Client: The target is a helix-turn-helix transcriptional regulator from Bacteroidota, possibly just one domain of it: MKLNNPDLKNDKKQTTSGKKESCTKIIQPVQDALYVLSGKWKLPIIISLTYGNKRFSQMAREIPKITDRMLAKELRELEINQLVKRKVYDSIPVMVEYSLTEYGKTLNPAIDELYKWGVQHRKKIIGKD

The starting binder is this nanobody: EVQLVESGGGLVQPGGSLRLSCTTSTSGYPPYRMGWYRQAPGKQRELVASISLILQIKYADSMKGRFTISRDNARNTVFLEMNNLTTEDTAVYYCNARLVIGTGGTEAYWGQGTQVTVSS

A model of the two together, with the target as the first chain:
Amino acid sequence: MKLNNPDLKNDKKQTTSGKKESCTKIIQPVQDALYVLSGKWKLPIIISLTYGNKRFSQMAREIPKITDRMLAKELRELEINQLVKRKVYDSIPVMVEYSLTEYGKTLNPAIDELYKWGVQHRKKIIGKD
Amino acid sequence: EVQLVESGGGLVQPGGSLRLSCTTSTSGYPPYRMGWYRQAPGKQRELVASISLILQIKYADSMKGRFTISRDNARNTVFLEMNNLTTEDTAVYYCNARLVIGTGGTEAYWGQGTQVTVSS
């Protein structure tokens, strides 16, 4: 059936891939976000920094089971992606502090929704908190 | 069980400042959003400001610039700093907390209110 519009020029199937392209348009930006936030530790680090600027050792203590090597690697990746910034203070000893950039803070609404869904999910799968 | 304890209200002259605080206690996960509403005599309760667990802030338009909301997540406490108060800010101020109730919905819990009176 169907093509009722011959637009014809060619009838080729104008692929009804409008549905496919619509799905692709939803999947692609979600995949881009996942690519930037990939790994077990990036969101926990971002959450830690939302509560305040922190030194490396503070984050290492707050985030369960992260090793220093992994924290250093994850912070460098977040800095490359412009989500986190590192500031060196002239003090004795030298103090290095990490914070979210303004761009990094734009993740906050998404993190709020992940939290809401995560609480629901834990209640469904694990039962009581 | 959720309990909200407000404090910080009182009488202040026009142009003055007050700081409200509200502490939430709960046996489960912390509220995903807390905030302040107010109700003046004869008026409907209206939003003043709210703040999420990840510090996303929303202000009613009329409060921008005079009121500042903040949140101490370690103590589950939300603060409202109110500056340059006028008699039109006289109202009962209520703390509000929103918690996830399981099916993707939320439920609101309210404090008992603290009176703010601005008069000369």

Where do they meet?

Consultant: On a mostly helical surface of the target. Every structure and effect here is computed, and none comes from measurement. Residues are numbered sequentially along each chain, without an antibody scheme.

In the binder's CDR2, I54 lies against target I47, T50, N108, I111 and D112. S52 hydrogen-bonds to D112, while L53, L55 and Q56 rest on Y115, T50 and P109 respectively. In CDR1, Y29 meets target V119, R122 and D129, the P30 backbone bonds to Y115, and Y32 covers Y115 and K116. V100 and G104 in CDR3 reach the target stretch from K116 to K123, and framework N73 touches Y51.

Client: Which way does predicted binding move with Y29→W/L55→H/Q56→L?

Consultant: Downward. In the parent sequence, meaning the best design so far, Y29 hydrogen-bonds to target R122, and L55 and Q56 lean on T50 and P109. The variant cannot be placed on the target with confidence, so there are no new contacts to compare. Losing the tyrosine hydroxyl may matter, but any of the substitutions could be responsible.

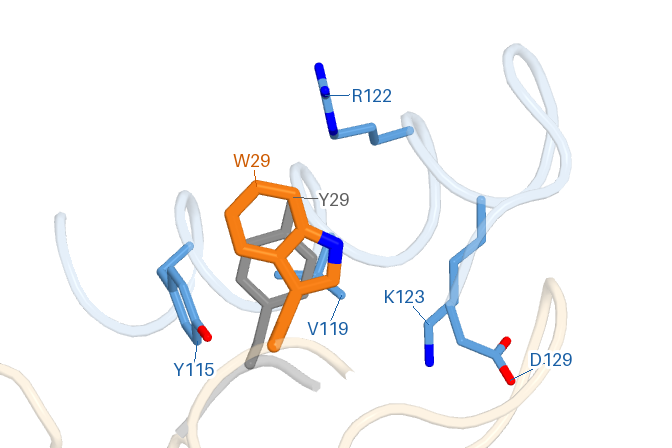
Y29→W, with the old side chain gray, the new one orange, and target residues Y115, V119, R122, K123 and D129 blue. Dashes in these pictures mark polar contacts in a single prediction; the text counts only contacts that most of the models share.

Client: Is binding preserved, improved or reduced after Y32→D/V100→I?

Consultant: Reduced, in the prediction, again without a reliable pose. Binder Y32 and V100 both lie against target K116 in the parent sequence. Aspartate could pair with that lysine, but it gives up the ring's broad surface and brings negative charge near target D112. Isoleucine might also crowd the valine's space.

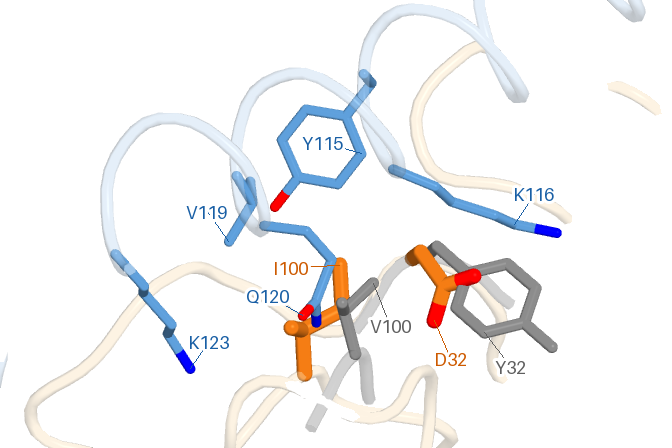
Y32→D/V100→I beside target Y115, K116, V119, Q120 and K123.

Client: Is P30→N/S52→R a favourable change?

Consultant: No, it is predicted to be unfavourable, and the binder's position becomes uncertain. Proline restrains CDR1 where its backbone bonds to target Y115, and the small S52 bonds to D112. A looser loop or an arginine too long for that spot could explain the loss.

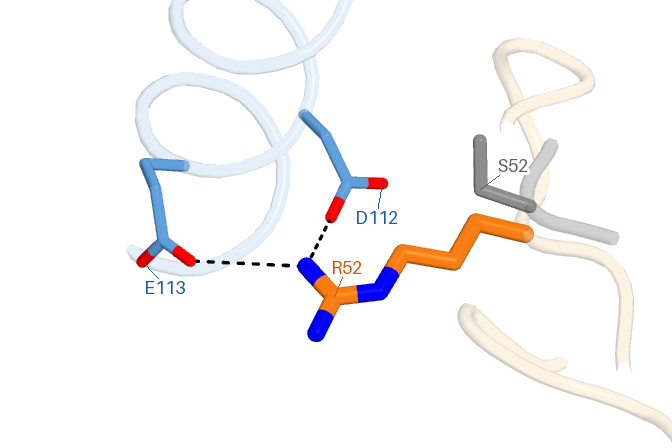
S52→R near target D112 and E113.

Client: Does L53→W/I54→L/Q56→T retain, exceed or fall short of the parent sequence's binding?

Consultant: It is predicted to exceed it, and becomes the parent sequence. Where L53 meets only target Y115, W53 also reaches I47 and I111, hydrogen-bonds to D112 and makes a backbone bond to Y51. L54 keeps most of the isoleucine's packing, though not its D112 contact or backbone bond to N108. T56 leaves P109 and only grazes N108 and D112. Wider coverage of the nonpolar patch is a plausible reason, though no substitution is tested alone.

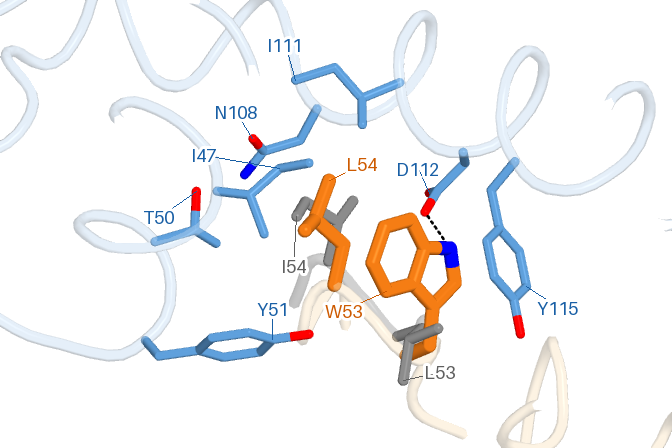
L53→W/I54→L among target I47, T50, Y51, N108, I111, D112 and Y115.

Client: Briefly, Y32→L/G105→L and binding?

Consultant: No clear effect is predicted, so the parent sequence stays. Y32, now lying on target D112 and K116, gives way to a leucine that rests on Y115. Binder position 105 only brushes Q120 either way. Binder Y29 adds packing on R122, and the G104 backbone bonds to Q120, so gains may offset losses.

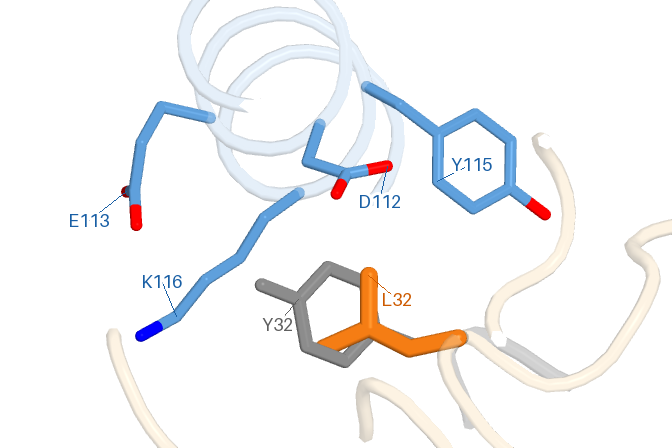
Y32→L beside target D112, E113, Y115 and K116.

Client: What consequence does L55→Q/T56→S/G104→S have?

Consultant: Modelled binding becomes weaker. L55 sits against the ring of target Y51, whereas the polar Q55 scarcely reaches T50. Positions 56 and 104 remain marginal. Binder Y29 and Y32 gain contact with Y115, but Y32 leaves D112, and W53, though now resting on Y51, loses its backbone bond there and its hold on I111. I suspect that removing the leucine unsettles CDR2.

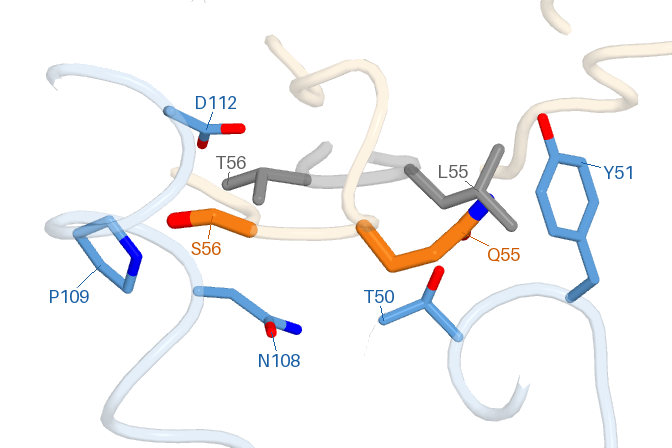
L55→Q/T56→S near target T50, Y51, N108, P109 and D112.

Client: In which direction does L54→Q/T106→L take binding?

Consultant: Downward, by prediction, with no dependable complex to inspect. L54 nestles among target I47, T50, N108 and I111, while T106 hardly touches K116. Burying a polar amide beside those isoleucines seems the likelier cost, although the CDR3 substitution may contribute.

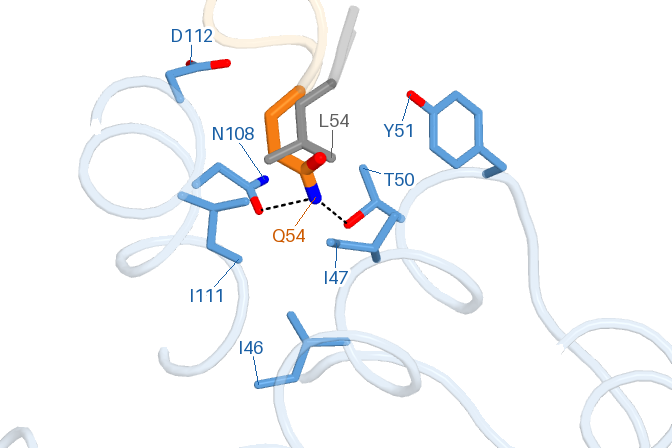
L54→Q amid target I46, I47, T50, Y51, N108, I111 and D112.

Client: Does V100→N/G105→H preserve, improve or reduce binding?

Consultant: It is expected to reduce it, and no convincing pose emerges. V100 fits against target K116, V119 and Q120, while G105 is peripheral. Asparagine is similar in size to valine but polar, so it may suit V119 and the lysine's hydrocarbon stem poorly.

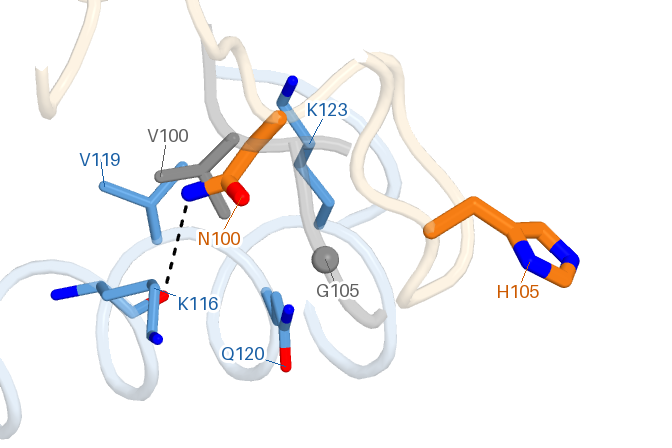
V100→N/G105→H beside target K116, V119, Q120 and K123.

Client: Would Y32→F/L54→M be favourable?

Consultant: Yes, the prediction is favourable, and this becomes the parent sequence. F32 keeps the tyrosine's packing on target D112 and K116, suggesting that the hydroxyl is dispensable. M54 keeps the leucine's partners and adds both packing and a backbone bond to D112, while binder L55 gains T50. The flexible methionine may let the loop settle closer.

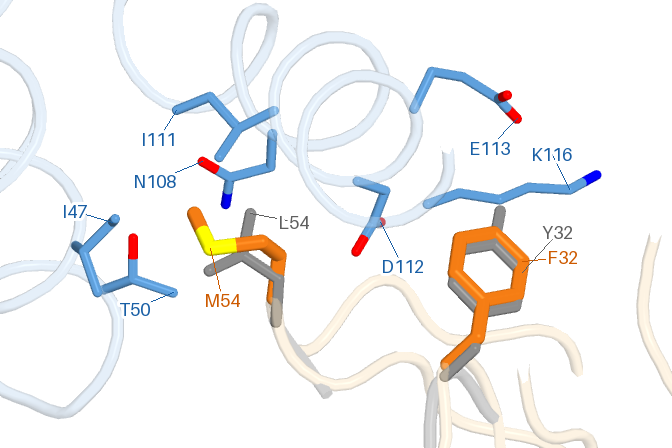
Y32→F/L54→M with target I47, T50, N108, I111, D112, E113 and K116.

Client: How does F32→I/M54→V compare with that parent sequence?

Consultant: It falls far short in predicted binding, and the model cannot settle on a placement. Isoleucine removes the flat ring from target D112 and K116, and valine may be too short to fill the methionine's space by I47 and I111. Branching near the backbone is unlikely to be the whole reason, since the starting design docks with isoleucine at 54.

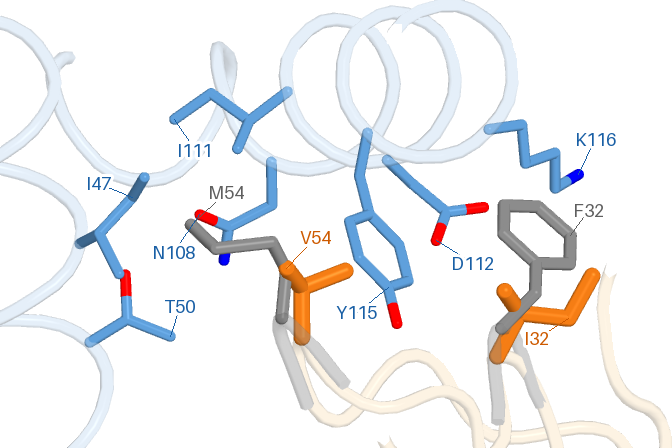
F32→I/M54→V near target I47, T50, N108, I111, D112, Y115 and K116.

Client: In short, what does W53→I/M54→L do?

Consultant: It greatly improves predicted binding, and both substitutions enter the parent sequence. I53 keeps the backbone bond to target Y51 and the packing on Y115, but gives up the tryptophan's contacts with I47, I111 and D112. L54 keeps the methionine's contacts except I47, and binder Y29 stops packing on D129. These losses do not explain the gain. Smaller side chains might fit with less strain, but that is conjecture.

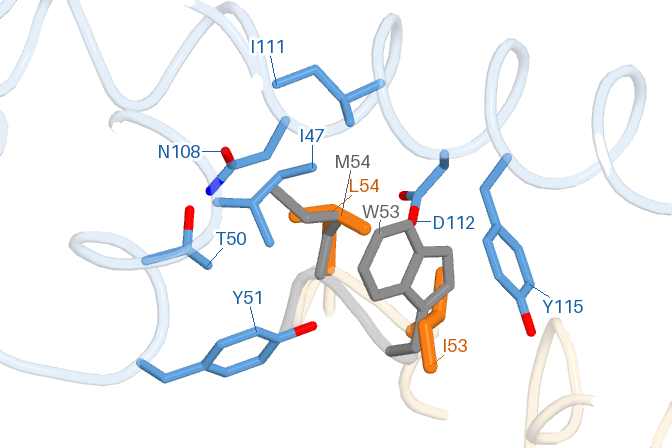
W53→I/M54→L among target I47, T50, Y51, N108, I111, D112 and Y115.

Client: What follows for binding from Y29→F/I53→L?

Consultant: It is predicted to weaken. F29 still lies on target V119 and R122, but has no hydroxyl to hydrogen-bond to the arginine. L53 makes the same Y51 and Y115 contacts as I53. The missing bond is the visible difference, although the side chain's shape at 53 could also count.

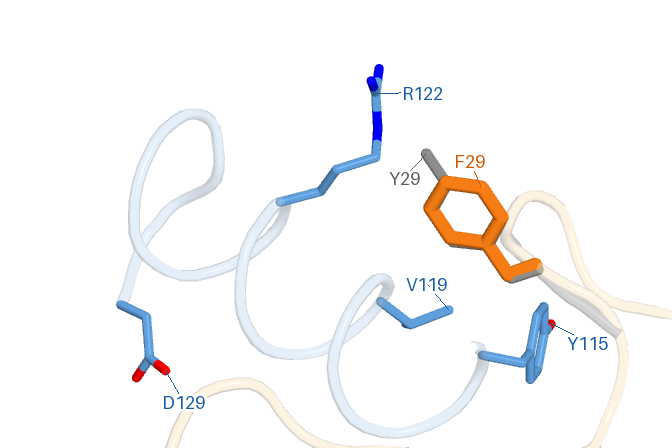
Y29→F beside target Y115, V119, R122 and D129.

Client: Does binding go up or down with G28→Q/L54→S?

Consultant: Down, as computed. Binder position 28 only skims target D129 in both designs. S54 hydrogen-bonds to D112 and the N108 backbone, but loses the leucine's packing on T50, I111 and D112. Binder T56 also loses a hydrogen bond to D112, while Y29 and I53 pick up K123 and D112 respectively. The new polar bonds apparently cannot replace nonpolar bulk at 54.

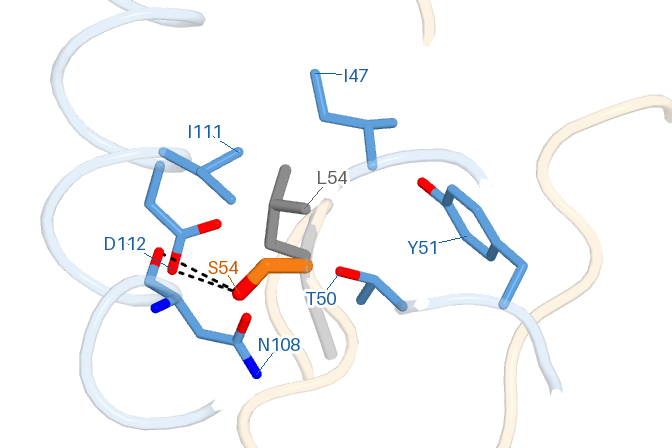
L54→S amid target I47, T50, Y51, N108, I111 and D112.

Client: Is binding preserved, improved or reduced by G28→I/I53→V?

Consultant: Sharply reduced, in the prediction. I28 loses even the glycine's faint touch on target D129, and V53 keeps the backbone bond to Y51 but no longer reaches Y115. The binder shifts: Y29 leaves V119 and R122 for Y51, P30 loses its bond to Y115, V100 moves onto Y115, and binder R33 comes close to the similarly charged target K116. Either a shorter side chain at 53 or the loss of glycine's flexibility could trigger this.

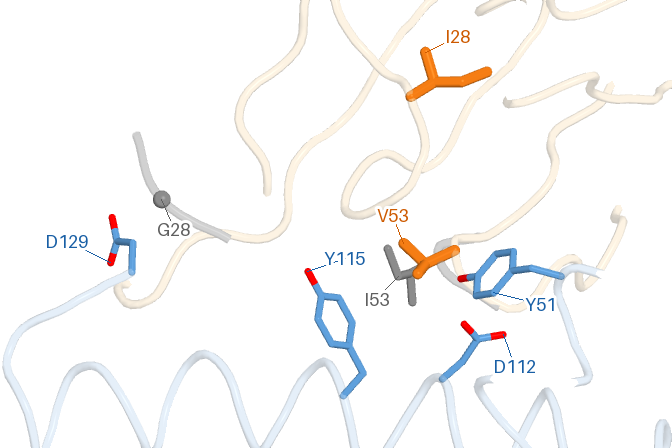
G28→I/I53→V with target Y51, D112, Y115 and D129.

Client: Is S52→R/L55→R favourable for binding?

Consultant: No, it is predicted to be strongly unfavourable. R52 forms a salt bridge with target E113, but merely lies against D112, where serine makes a hydrogen bond. R55 stays on Y51 and swaps packing on T50 for a bond to its backbone. Binder I53 gains packing on D112 as L54 loses it. Both variants with arginine at 52 do worse, suggesting that fit matters more there than opposite charge.

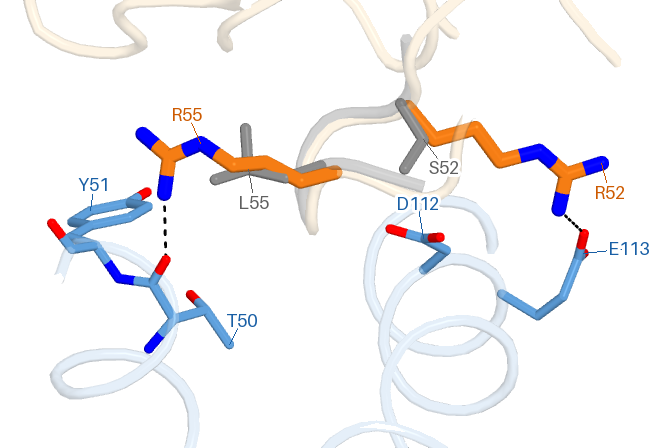
S52→R/L55→R near target T50, Y51, D112 and E113.

Client: Which design comes out best overall?

Consultant: The one carrying Y32→F/L53→I/I54→L/Q56→T relative to the start, with a confidently modelled interface and far better predicted binding: EVQLVESGGGLVQPGGSLRLSCTTSTSGYPPFRMGWYRQAPGKQRELVASISILLTIKYADSMKGRFTISRDNARNTVFLEMNNLTTEDTAVYYCNARLVIGTGGTEAYWGQGTQVTVSS

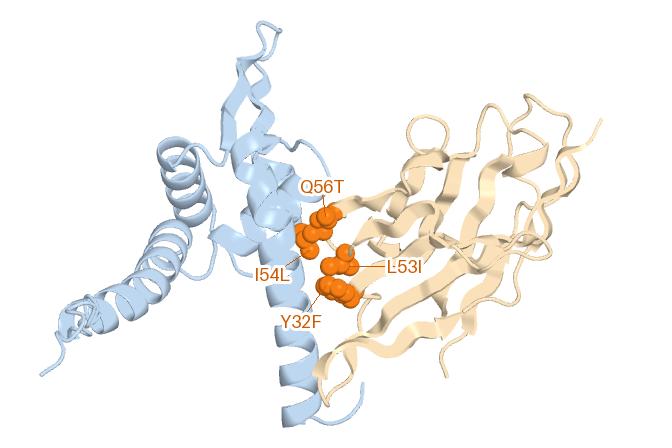
The whole final complex, with the target pale blue, the binder pale orange and the side chains that differ from the start as orange spheres.

Client: What does this target want from a binder?

Consultant: Since substitutions always come in groups, the preferences are inferred. The predictions favour a CDR2 with medium-sized nonpolar side chains: isoleucine at 53 against target Y115, leucine at 54 against T50, N108, I111 and D112, and leucine at 55 over T50 and Y51. Small hydroxyl residues flank them, with S52 and T56 both bonding to D112, and framework N73 bonds to Y51.

Further along the target, they favour tyrosine at 29 for V119 and R122, proline at 30 beside Y115, phenylalanine at 32 over D112 and K116, and valine at 100 against K116, V119 and Q120.

They argue against polar replacements at 54, 55 and 100, valine at 53 or 54, aspartate or isoleucine at 32, arginine at 52, and losing the hydroxyl at 29. A bulkier side chain or an added salt bridge does not by itself mean better predicted binding.